# Reshaping a minibinder against a Pedobacter DUF4251 protein

The target is a DUF4251 domain-containing protein from an unclassified Pedobacter, possibly just one domain of it. Its site combines methionine-rich helices, a strand surface of mostly nonpolar and threonine side chains, and loops bearing several lysines.

Target sequence: MKKLLILSVLIFSSYFAFAQSGNTKMMEMLKKMQNNNGKIMLVIEGKTFSEKSSFFQTPKGKFVLSTNMATATNTFAIVLPKKESGNYPFSTDKKEATTFVTRSGMYEVKSGTIRLINSGGKISGTFTGKAQKFIGKSGNQKPQGDLIPFSGSFSGLTE

Starting binder, 65 residues: MSEEELENKIQADANVLYFLMEEVDDDLEDDFPDDGSGFVNYEVLSRDGDEVLIRVKGREFLVRV

Modelled complex:
């Protein structure tokens, strides 16, 4: 009896405490991900994937171009060092690694360039590069095949 | 959604959540598996329909799939 109540309260309290009284900055970022003002498109392995997307700044001053985790089927998250027009490499830091997860597979970007256009605060651009496809389960992901070329675009984004 | 698609979606959400945690907390310990990938470790705690409770770097998140 008490063990089941304690377990239920712990699960509910952990969720509730995180959502309500947890890290306010993290909750603000998660809410910004729900702002579907823009679009992102990926072409990889001969298939095209499109999602609504958002653009926001992190507490450490980075910028994130991301799909909405709550509603998107395909998950794309791209980290940029700046929001000014320019060409930027994809980050090679594991903590900032760009991954593309589609209904067809999981990919980790290994190299490439993002061309960002900022026109009066309206963010658009293109990207191209090479990615490694992975197959497997959490904790045992294995590379499949050679690096795969990809390209894409984004538009309609505002902070 | 197939089980593979579900697992891939959860993995993607875990990676995003890990990044966001690092942006608000300093010096999180790395928790990447020994498989050479950039896909972070996570644990599935429970599932109720299209909602999955996961643990990433010791913190719990309810994610929708």
């Amino acid at each position: 009896m008490k063990k089941l109540l304690i377990l239920s309260v712990l699960i509910f309290s952990s969720y509730f405490a995180f959502a309500q009284s947890g890290n306010t900055k993290m909750m603000e970022m998660l809410k910004k991900m729900q702002n579907n003002n823009g679009k992102i498109m990926l072409v990889i392995e001969g298939k095209t994937f499109s999602e609504k997307s958002s653009f926001f700044q992190t507490p450490k001053g980075k910028f994130v171009l991301s799909t909405n985790m709550a509603t998107a089927t395909n998950t794309f998250a791209i980290v940029l060092p700046k929001k000014e027009s320019g060409n930027y490499p994809f980050s090679t830091d594991k903590k900032e690694a760009t991954t593309f997860v589609t209904r067809s597979g999981m990919y980790e970007v290994k190299s490439g360039t993002i061309r960002l256009i900022n026109s009066g605060g309206k963010i658009s651009g293109t990207f191209t590069g090479k990615a490694q496809k992975f197959i497997g389960k959490s904790g045992n992901q294995k590379p499949q095949g050679d690096l795969i070329p990809f390209s894409g675009s984004f538009s309609g984004l505002t902070e | 959604m197939s089980e593979e698609e579900l697992e891939n979606k959860i993995q993607a959400d875990a990676n995003v959540l890990y990044f966001l945690m690092e942006e608000v907390d300093d010096d999180l310990e790395d928790d990447f598996p020994d498989d050479g990938s950039g896909f972070v470790n996570y644990e599935v705690l429970s599932r109720d329909g299209d909602e999955v409770l996961i643990r990433v770097k010791g913190r719990e998140f309810l994610v929708r799939v």

All structures and binding outcomes here are computed, not measured. Each mutant is built on and compared with the best design so far, the parent sequence. Replacements always refer to the binder.

## Mutant 1

Problem: Binder Tyr18 rests on target Lys95, and Arg59 grazes target Phe18. Helix residue Glu23 hydrogen-bonds to target Thr58 and forms a salt bridge with Lys62. What does Y18W+E23T+R59E do?

Solution: Predicted binding is weaker, so the parent stays. The binder shifts, with Trp18 still on target Lys95. Short, neutral Thr23 only touches target Thr58, and its lost polar bonds probably contribute.

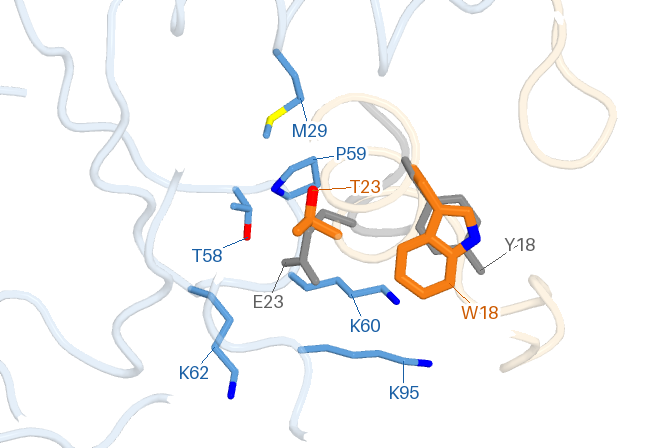
E23T and Y18W near target Thr58, Lys62 and Lys95, with old side chains gray, new ones orange and target residues blue. The close-ups each come from a single predicted structure, whose polar contacts are dashed; the discussion ignores those that don't recur across predictions.

## Mutant 2

Problem: Binder Glu22 pairs with target Lys95, loop residue Phe39 contacts target Thr99, Met106, Phe134 and Gln141, and Leu62 has no steady partner. How does E22D+F39I+L62I fare?

Solution: It is less likely to bind, by the model, and is dropped. Asp22 keeps the salt bridge, while Ile39 loses only target Thr99. Nearby loop contacts disappear too, but no single cause stands out.

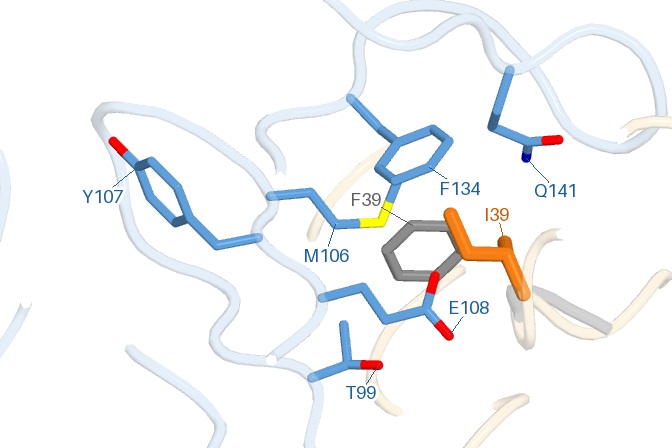
F39I beside target Thr99, Met106, Phe134 and Gln141.

## Mutant 3

Problem: In the binder's loop, Asp26 pairs with target Lys60, Asp35 bonds to target Gln141, and Ser37 touches target Phe134. What follows from D26W+D35Q+S37E?

Solution: Predicted binding is about the same, and the parent remains. Those contacts go, but Trp26 settles against target Ala19, Asn23 and Met26. New packing may offset the lost polar bonds.

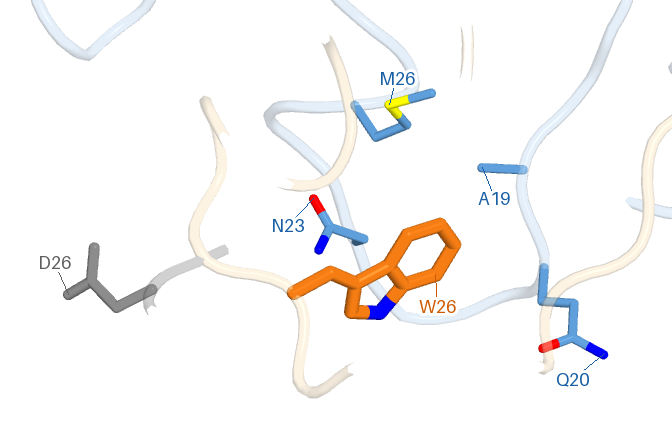
D26W near target Ala19, Asn23 and Met26, with the old binder overlaid on the new pose.

## Mutant 4

Problem: On the binder's helix, Leu17 touches target Met69 and Met21 touches target Met26. Just beyond, Asp26 pairs with target Lys60. What is the effect of L17V+M21P+D26V?

Solution: Predicted binding is far weaker, and the mutant is discarded. No reliable placement emerges. Proline cannot donate a backbone hydrogen bond, so Pro21 may disrupt the helix.

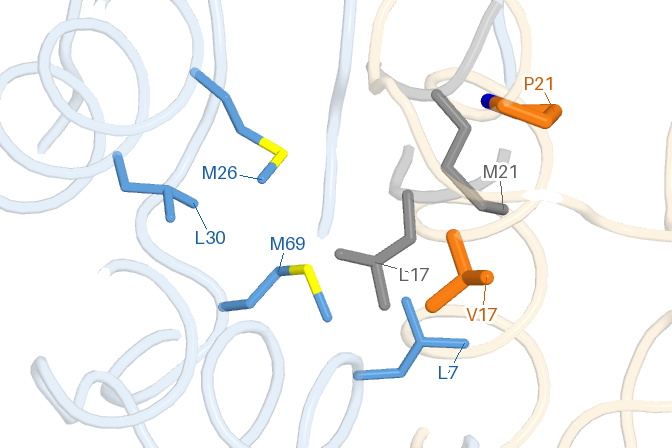
M21P and L17V near target Met26, Leu30 and Met69.

## Mutant 5

Problem: Binder Leu17 meets target Met69, Tyr18 meets target Lys95, and strand residue Glu60 brushes target Phe18. How does L17I+Y18Q+E60R compare?

Solution: The parent stays, as predicted binding weakens. Ile17 moves to target Phe16, Gln18 has no steady partner, and Arg60 only skims the surface. Losing both original helix contacts may explain this.

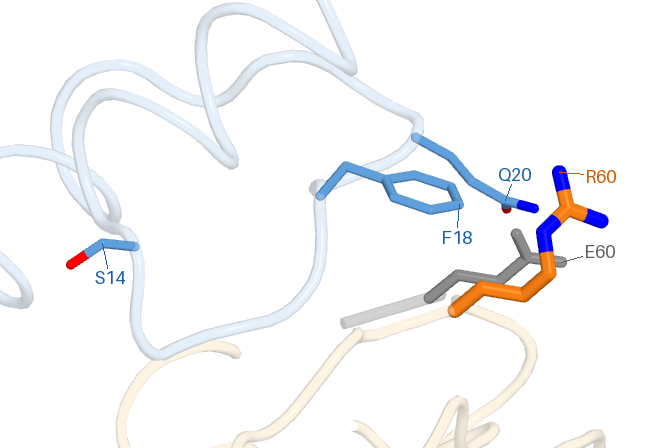
E60R near target Ser14, Phe18 and Gln20.

## Mutant 6

Problem: Binder Lys9 hydrogen-bonds from the helix to the backbone of target Met69. Glu5 and Asp25 lightly touch target Arg103 and Lys60, respectively. What does E5Q+K9T+D25P do?

Solution: By the model, it is much less likely to bind, and it is dropped. The complex has no dependable arrangement. Threonine probably lacks lysine's reach, and Pro25 may constrain the turn after the helix.

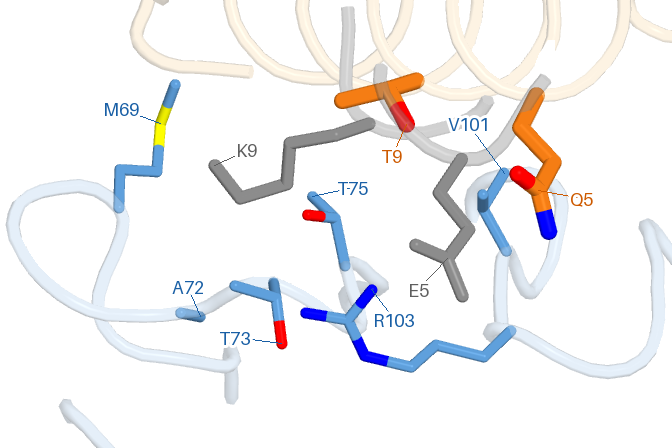
K9T and E5Q near target Met69, Ala72 and Arg103.

## Mutant 7

Problem: Binder Asp30 pairs with target Lys95, Phe39 lies against target Thr99, Met106, Phe134 and Gln141, and Arg59 grazes target Phe18. What happens with D30E+F39Y+R59Y?

Solution: Predicted binding is stronger, making this the parent sequence. Glu30 preserves the salt bridge, Tyr39 keeps target Phe134 and Gln141, and Tyr59 has no steady partner. Unchanged binder Lys9 gains contacts with the target's Ala72–Asn74 loop, so the benefit may be indirect.

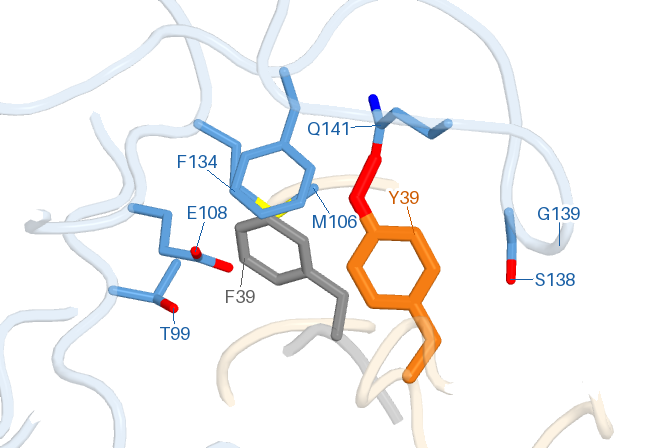
F39Y beside target Met106, Phe134 and Gln141.

## Mutant 8

Problem: Binder Asp13 touches target Met69 and hydrogen-bonds to Thr75. Glu22 pairs with target Lys95, while strand residue Glu51 has no steady partner. How does D13G+E22A+E51P fare?

Solution: Predicted binding is much weaker, and the parent stands. The binder shifts, Gly13 loses its contacts, and Ala22 cannot form a salt bridge. Glycine in a helix and proline in a strand may also destabilize the fold.

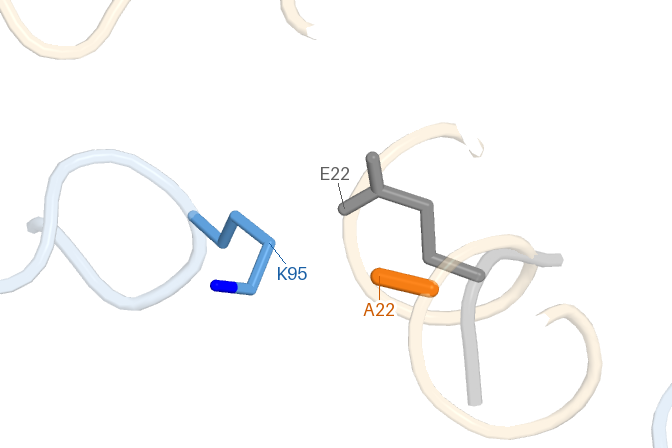
E22A beside target Lys95.

## Mutant 9

Problem: Binder Asp13 and Val16 both touch target Met69. Asp13 also bonds to target Thr75, and Glu23 to target Thr58 and Lys62. What follows from D13E+V16T+E23R?

Solution: The mutant is far less likely to bind, by the model, and is set aside. Its position on the target is uncertain. Arg23 brings positive charge toward target lysines, a plausible source of repulsion, and Thr16 adds polarity beside a methionine.

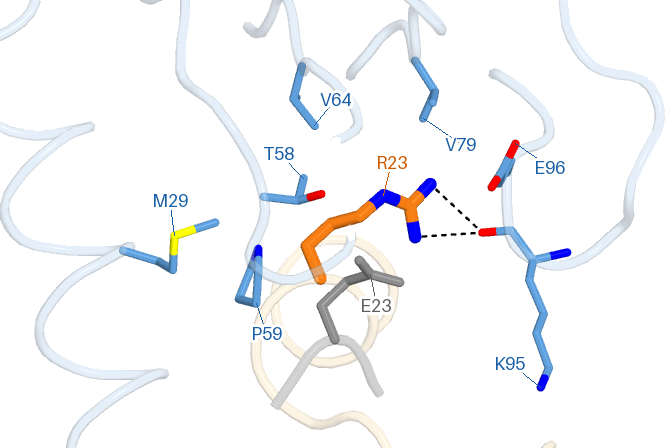
E23R near target Thr58, Lys95 and Glu96.

## Mutant 10

Problem: Binder Lys9 bonds to the backbone of target Met69 and Ala72. Glu5 brushes target Arg103, and Glu51 has no steady contact. Every charge is conserved in E5D+K9R+E51D; what happens?

Solution: Predicted binding is far weaker, leaving the parent in place. Arg9 bonds instead to the backbone of target Thr73 and touches Val101, while neither aspartate engages. Lysine's compact tip may fit this loop better than arginine's broad one.

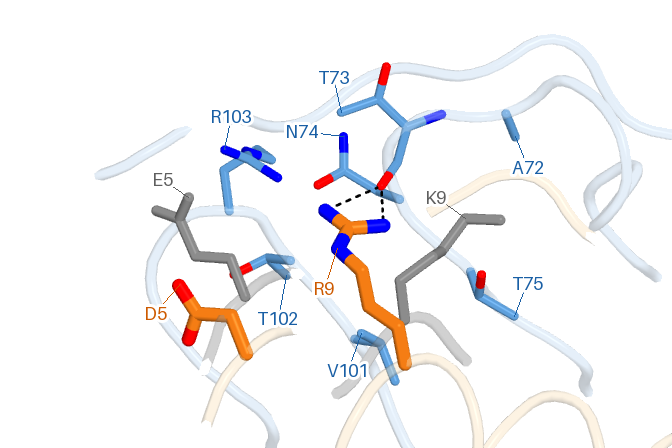
K9R and E5D near target Ala72, Thr73, Val101 and Arg103.

## Mutant 11

Problem: Binder Asn8 touches target Met106 from the helix, while Gln11 and Asp35 lack steady partners. What does N8L+Q11R+D35E do?

Solution: Predicted binding hardly changes, so the parent is kept. Leu8 spreads across target Val101, Ser104, Gly105 and Met106, and Arg11 also reaches Met106. The binder shifts, however, and its Lys9 loses target Ala72–Asn74, perhaps cancelling the gain.

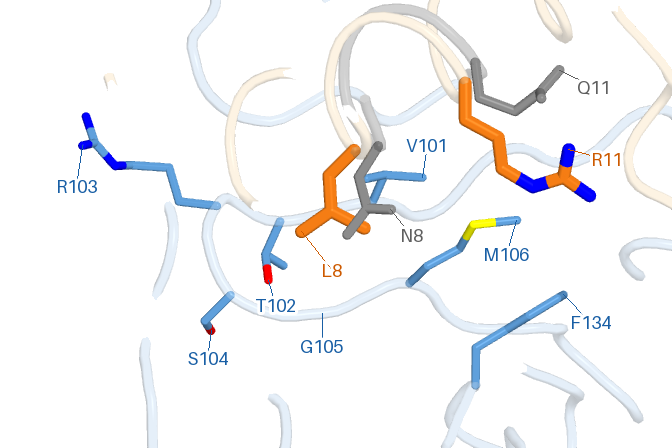
N8L and Q11R near target Val101, Gly105 and Met106.

## Mutant 12

Problem: Binder Glu4 in the helix, Pro33 in the loop and Glu51 in a strand all lack steady target contacts. How does E4Q+P33F+E51Q compare?

Solution: It is more likely to bind, by the model, and becomes the parent. Gln4 meets target Ser138 and Gln141, while Phe33 and Gln51 only graze the target. A neutral amide may suit that polar loop, though its contribution is not isolated.

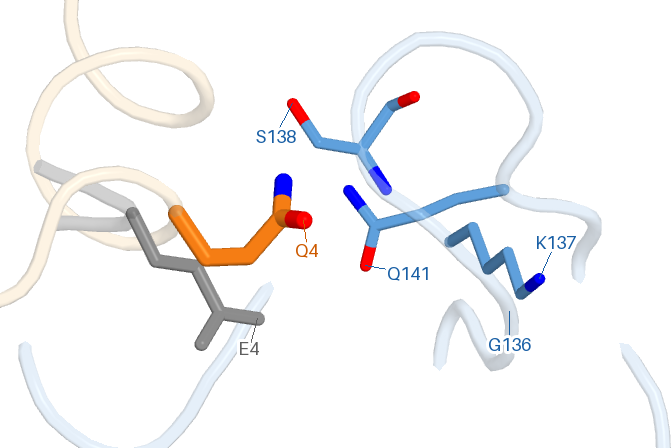
E4Q beside target Ser138 and Gln141.

## Mutant 13

Problem: Binder Lys9 and strand residue Arg64 both hydrogen-bond to the target's Met69–Asn74 loop. Glu23 bonds to target Thr58 and Lys62. What is the effect of K9S+E23T+R64V?

Solution: Predicted binding is much weaker, and the mutant is dropped. Ser9 and Thr23 lose their polar bonds. Val64 retains a backbone bond to target Met69 but loses the one to Thr71. These shorter side chains probably cannot reach the old partners.

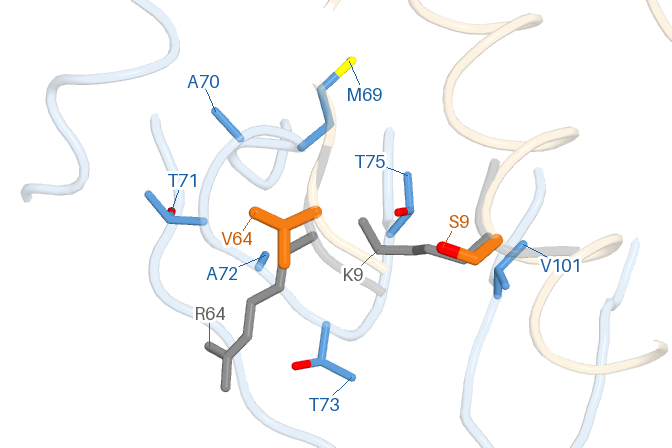
R64V and K9S near target Met69, Thr71, Ala72 and Thr73.

## Mutant 14

Problem: Binder Glu23 bonds to target Thr58 and Lys62, Asp35 skims target Gly139 and Asn140, and Glu60's backbone bonds to target Ser14. What happens with E23Y+D35E+E60T?

Solution: The parent remains, since predicted binding is far weaker. Glu35 and Thr60 make backbone bonds to target Lys94 and Gln20, respectively. Tyr23 keeps the packing and bonds to target Glu96, but loses both original polar links, suggesting that bulk cannot replace the carboxylate.

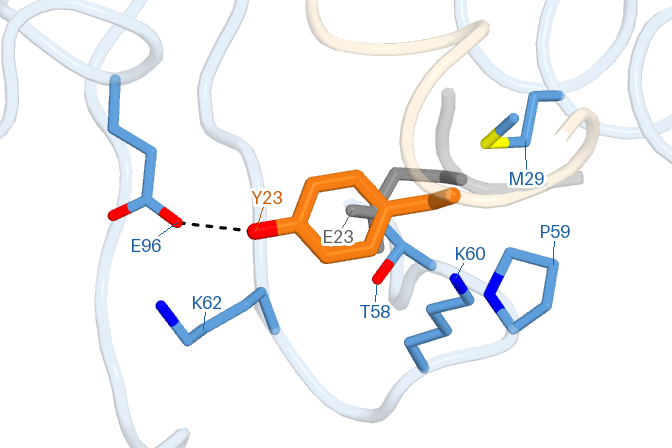
E23Y near target Thr58, Lys62 and Glu96.

## Mutant 15

Problem: Binder Asp13 touches target Met69 and bonds to Thr75. Val24 ends the helix against target Lys25, Met26 and Pro59, and strand residue Leu53 meets target Leu10. How does D13I+V24I+L53I fare?

Solution: By the model, it is much less likely to bind, so it is discarded. The binder shifts: Ile13 loses the hydrogen bond, Ile24 loses target Pro59, and Ile53 disengages. Binder Lys9 also loses loop contacts, suggesting that Asp13 helps position it.

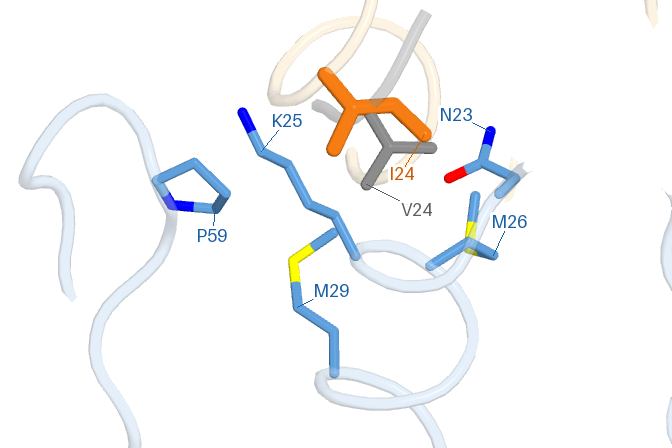
V24I near target Lys25, Met26 and Pro59.

## Mutant 16

Problem: Binder Phe19 lies against target Lys62, Val64, Val79 and Glu96. Asn8 contacts target Met106 and Gln141, and Arg64 bonds to target Met69 and Thr71. What follows from N8D+F19A+R64N?

Solution: Predicted binding is far weaker, and the parent stays. Asp8 keeps only target Gln141, while Asn64 adds a bond to target Ala72. Ala19 loses every steady contact, so removing the ring from the target's valines is the likeliest cost.

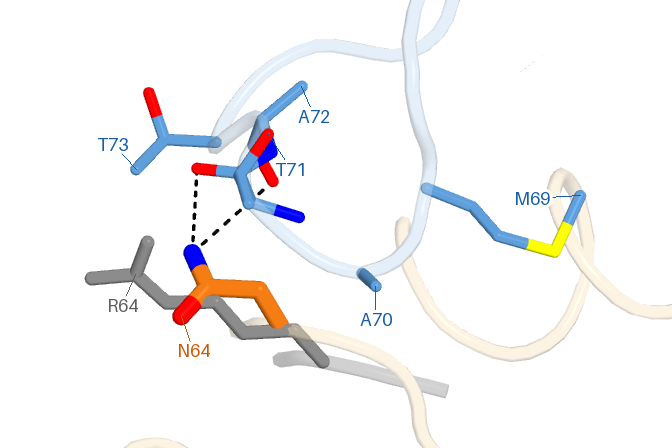
R64N beside target Met69, Thr71 and Ala72.

## Mutant 17

Problem: Binder Met1 touches target Arg103, Glu7 hydrogen-bonds to target Ser138, and Tyr39 rests on target Phe134. What does M1L+E7I+Y39L do?

Solution: Predicted binding is stronger, and this becomes the parent. Leu1 and Ile7 keep their partners through packing, and binder Gln4 gains a bond to target Gln141. Leu39 contacts both target Met106 and Phe134, a greasy patch that plausibly suits it, although the replacements share the credit.

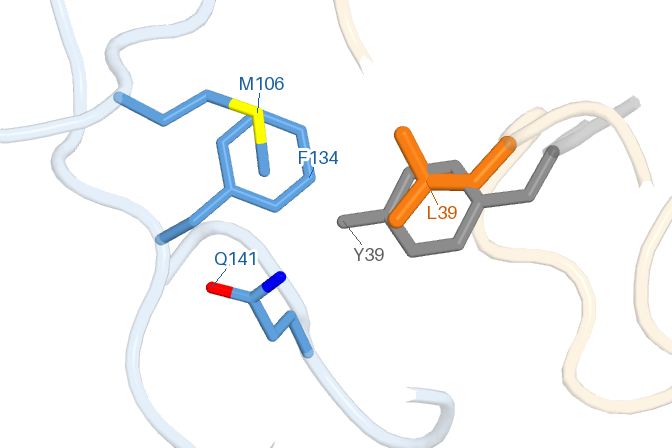
Y39L beside target Met106, Phe134 and Gln141.

## Mutant 18

Problem: Binder Leu17 touches target Met69, Phe19 covers target Val64 and Val79, and Val24 meets target Asn23, Lys25, Met26 and Pro59. How does L17F+F19L+V24N compare?

Solution: It is far less likely to bind, by the model, and is set aside. The binder shifts, Phe17 disengages, Leu19 makes only glancing contacts, and Asn24 loses target Lys25 and Pro59. Shape apparently matters here as well as hydrophobicity.

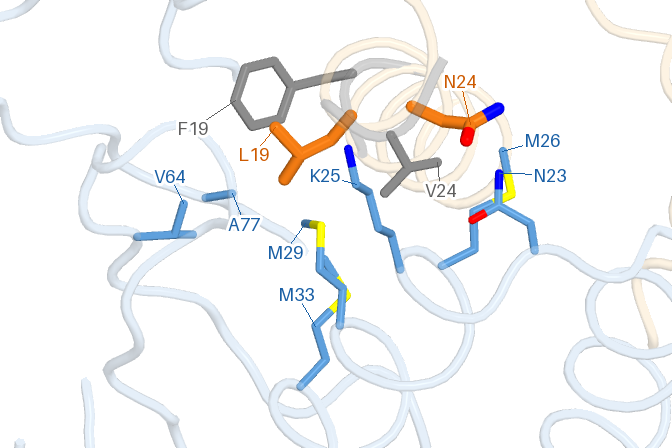
V24N and F19L near target Asn23, Met26, Val64 and Ala77.

## Mutant 19

Problem: Binder Leu20 sits among target Met26, Met29 and Phe56. Strand residue Tyr59 touches target Phe18 and Ser21, and Leu62 meets target Leu10. What happens with L20Q+Y59R+L62M?

Solution: Predicted binding is much weaker, so the parent is retained. No trustworthy complex emerges. Burying polar Gln20 among nonpolar side chains is probably costly, and Arg59 removes an aromatic partner for target Phe18.

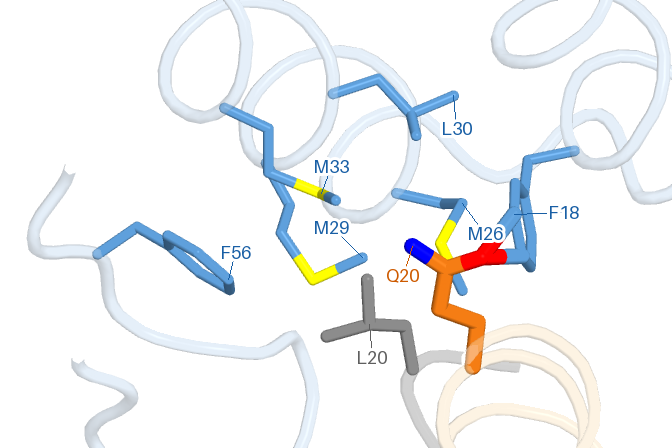
L20Q near target Met26, Met29 and Phe56.

## The resulting design

Mutant 17 is the best overall, with a confidently modelled interface and far stronger predicted binding than the start. It carries M1L+E4Q+E7I+D30E+P33F+F39L+E51Q+R59Y.

Final sequence: LSEQELINKIQADANVLYFLMEEVDDDLEEDFFDDGSGLVNYEVLSRDGDQVLIRVKGYEFLVRV

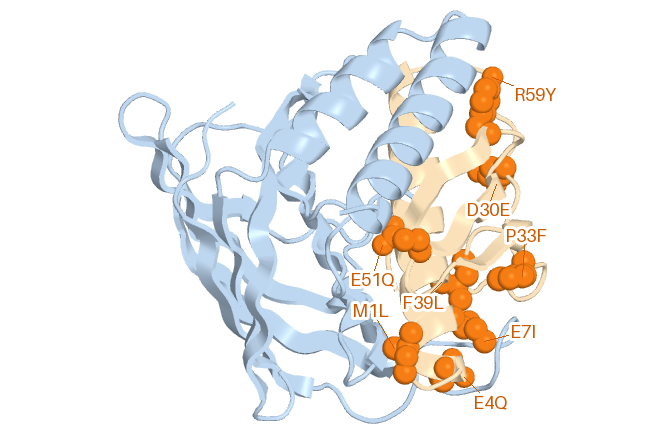
The final complex, with the target pale blue, the binder pale orange and side chains that differ from the start as orange spheres.

## What this target wants

Replacements always come in groups, so preferences at single positions are inferences. The predictions favor an intact binder helix with a nonpolar face: Val16 and Leu17 on target Met69, Phe19 on target Val64 and Val79, Leu20 among target Met26, Met29 and Phe56, and compact Val24 by target Pro59.

Around that face, they favor binder Lys9 for the target's Met69–Asn74 backbone, with Arg64 alongside, and Asp13 for target Thr75. Acidic side chains suit the lysines, with binder Glu23 facing target Lys62, and Glu22 and Glu30 facing target Lys95. The gains accompany peripheral changes, including neutral Gln4 by target Gln141 and nonpolar Leu39 on target Met106 and Phe134.

The predictions argue against proline in the binder's helix or strands, polar residues on its nonpolar face, shrinking Phe19, and replacing Lys9, Asp13 or Glu23, even when a replacement conserves the charge, as at positions 9 and 13.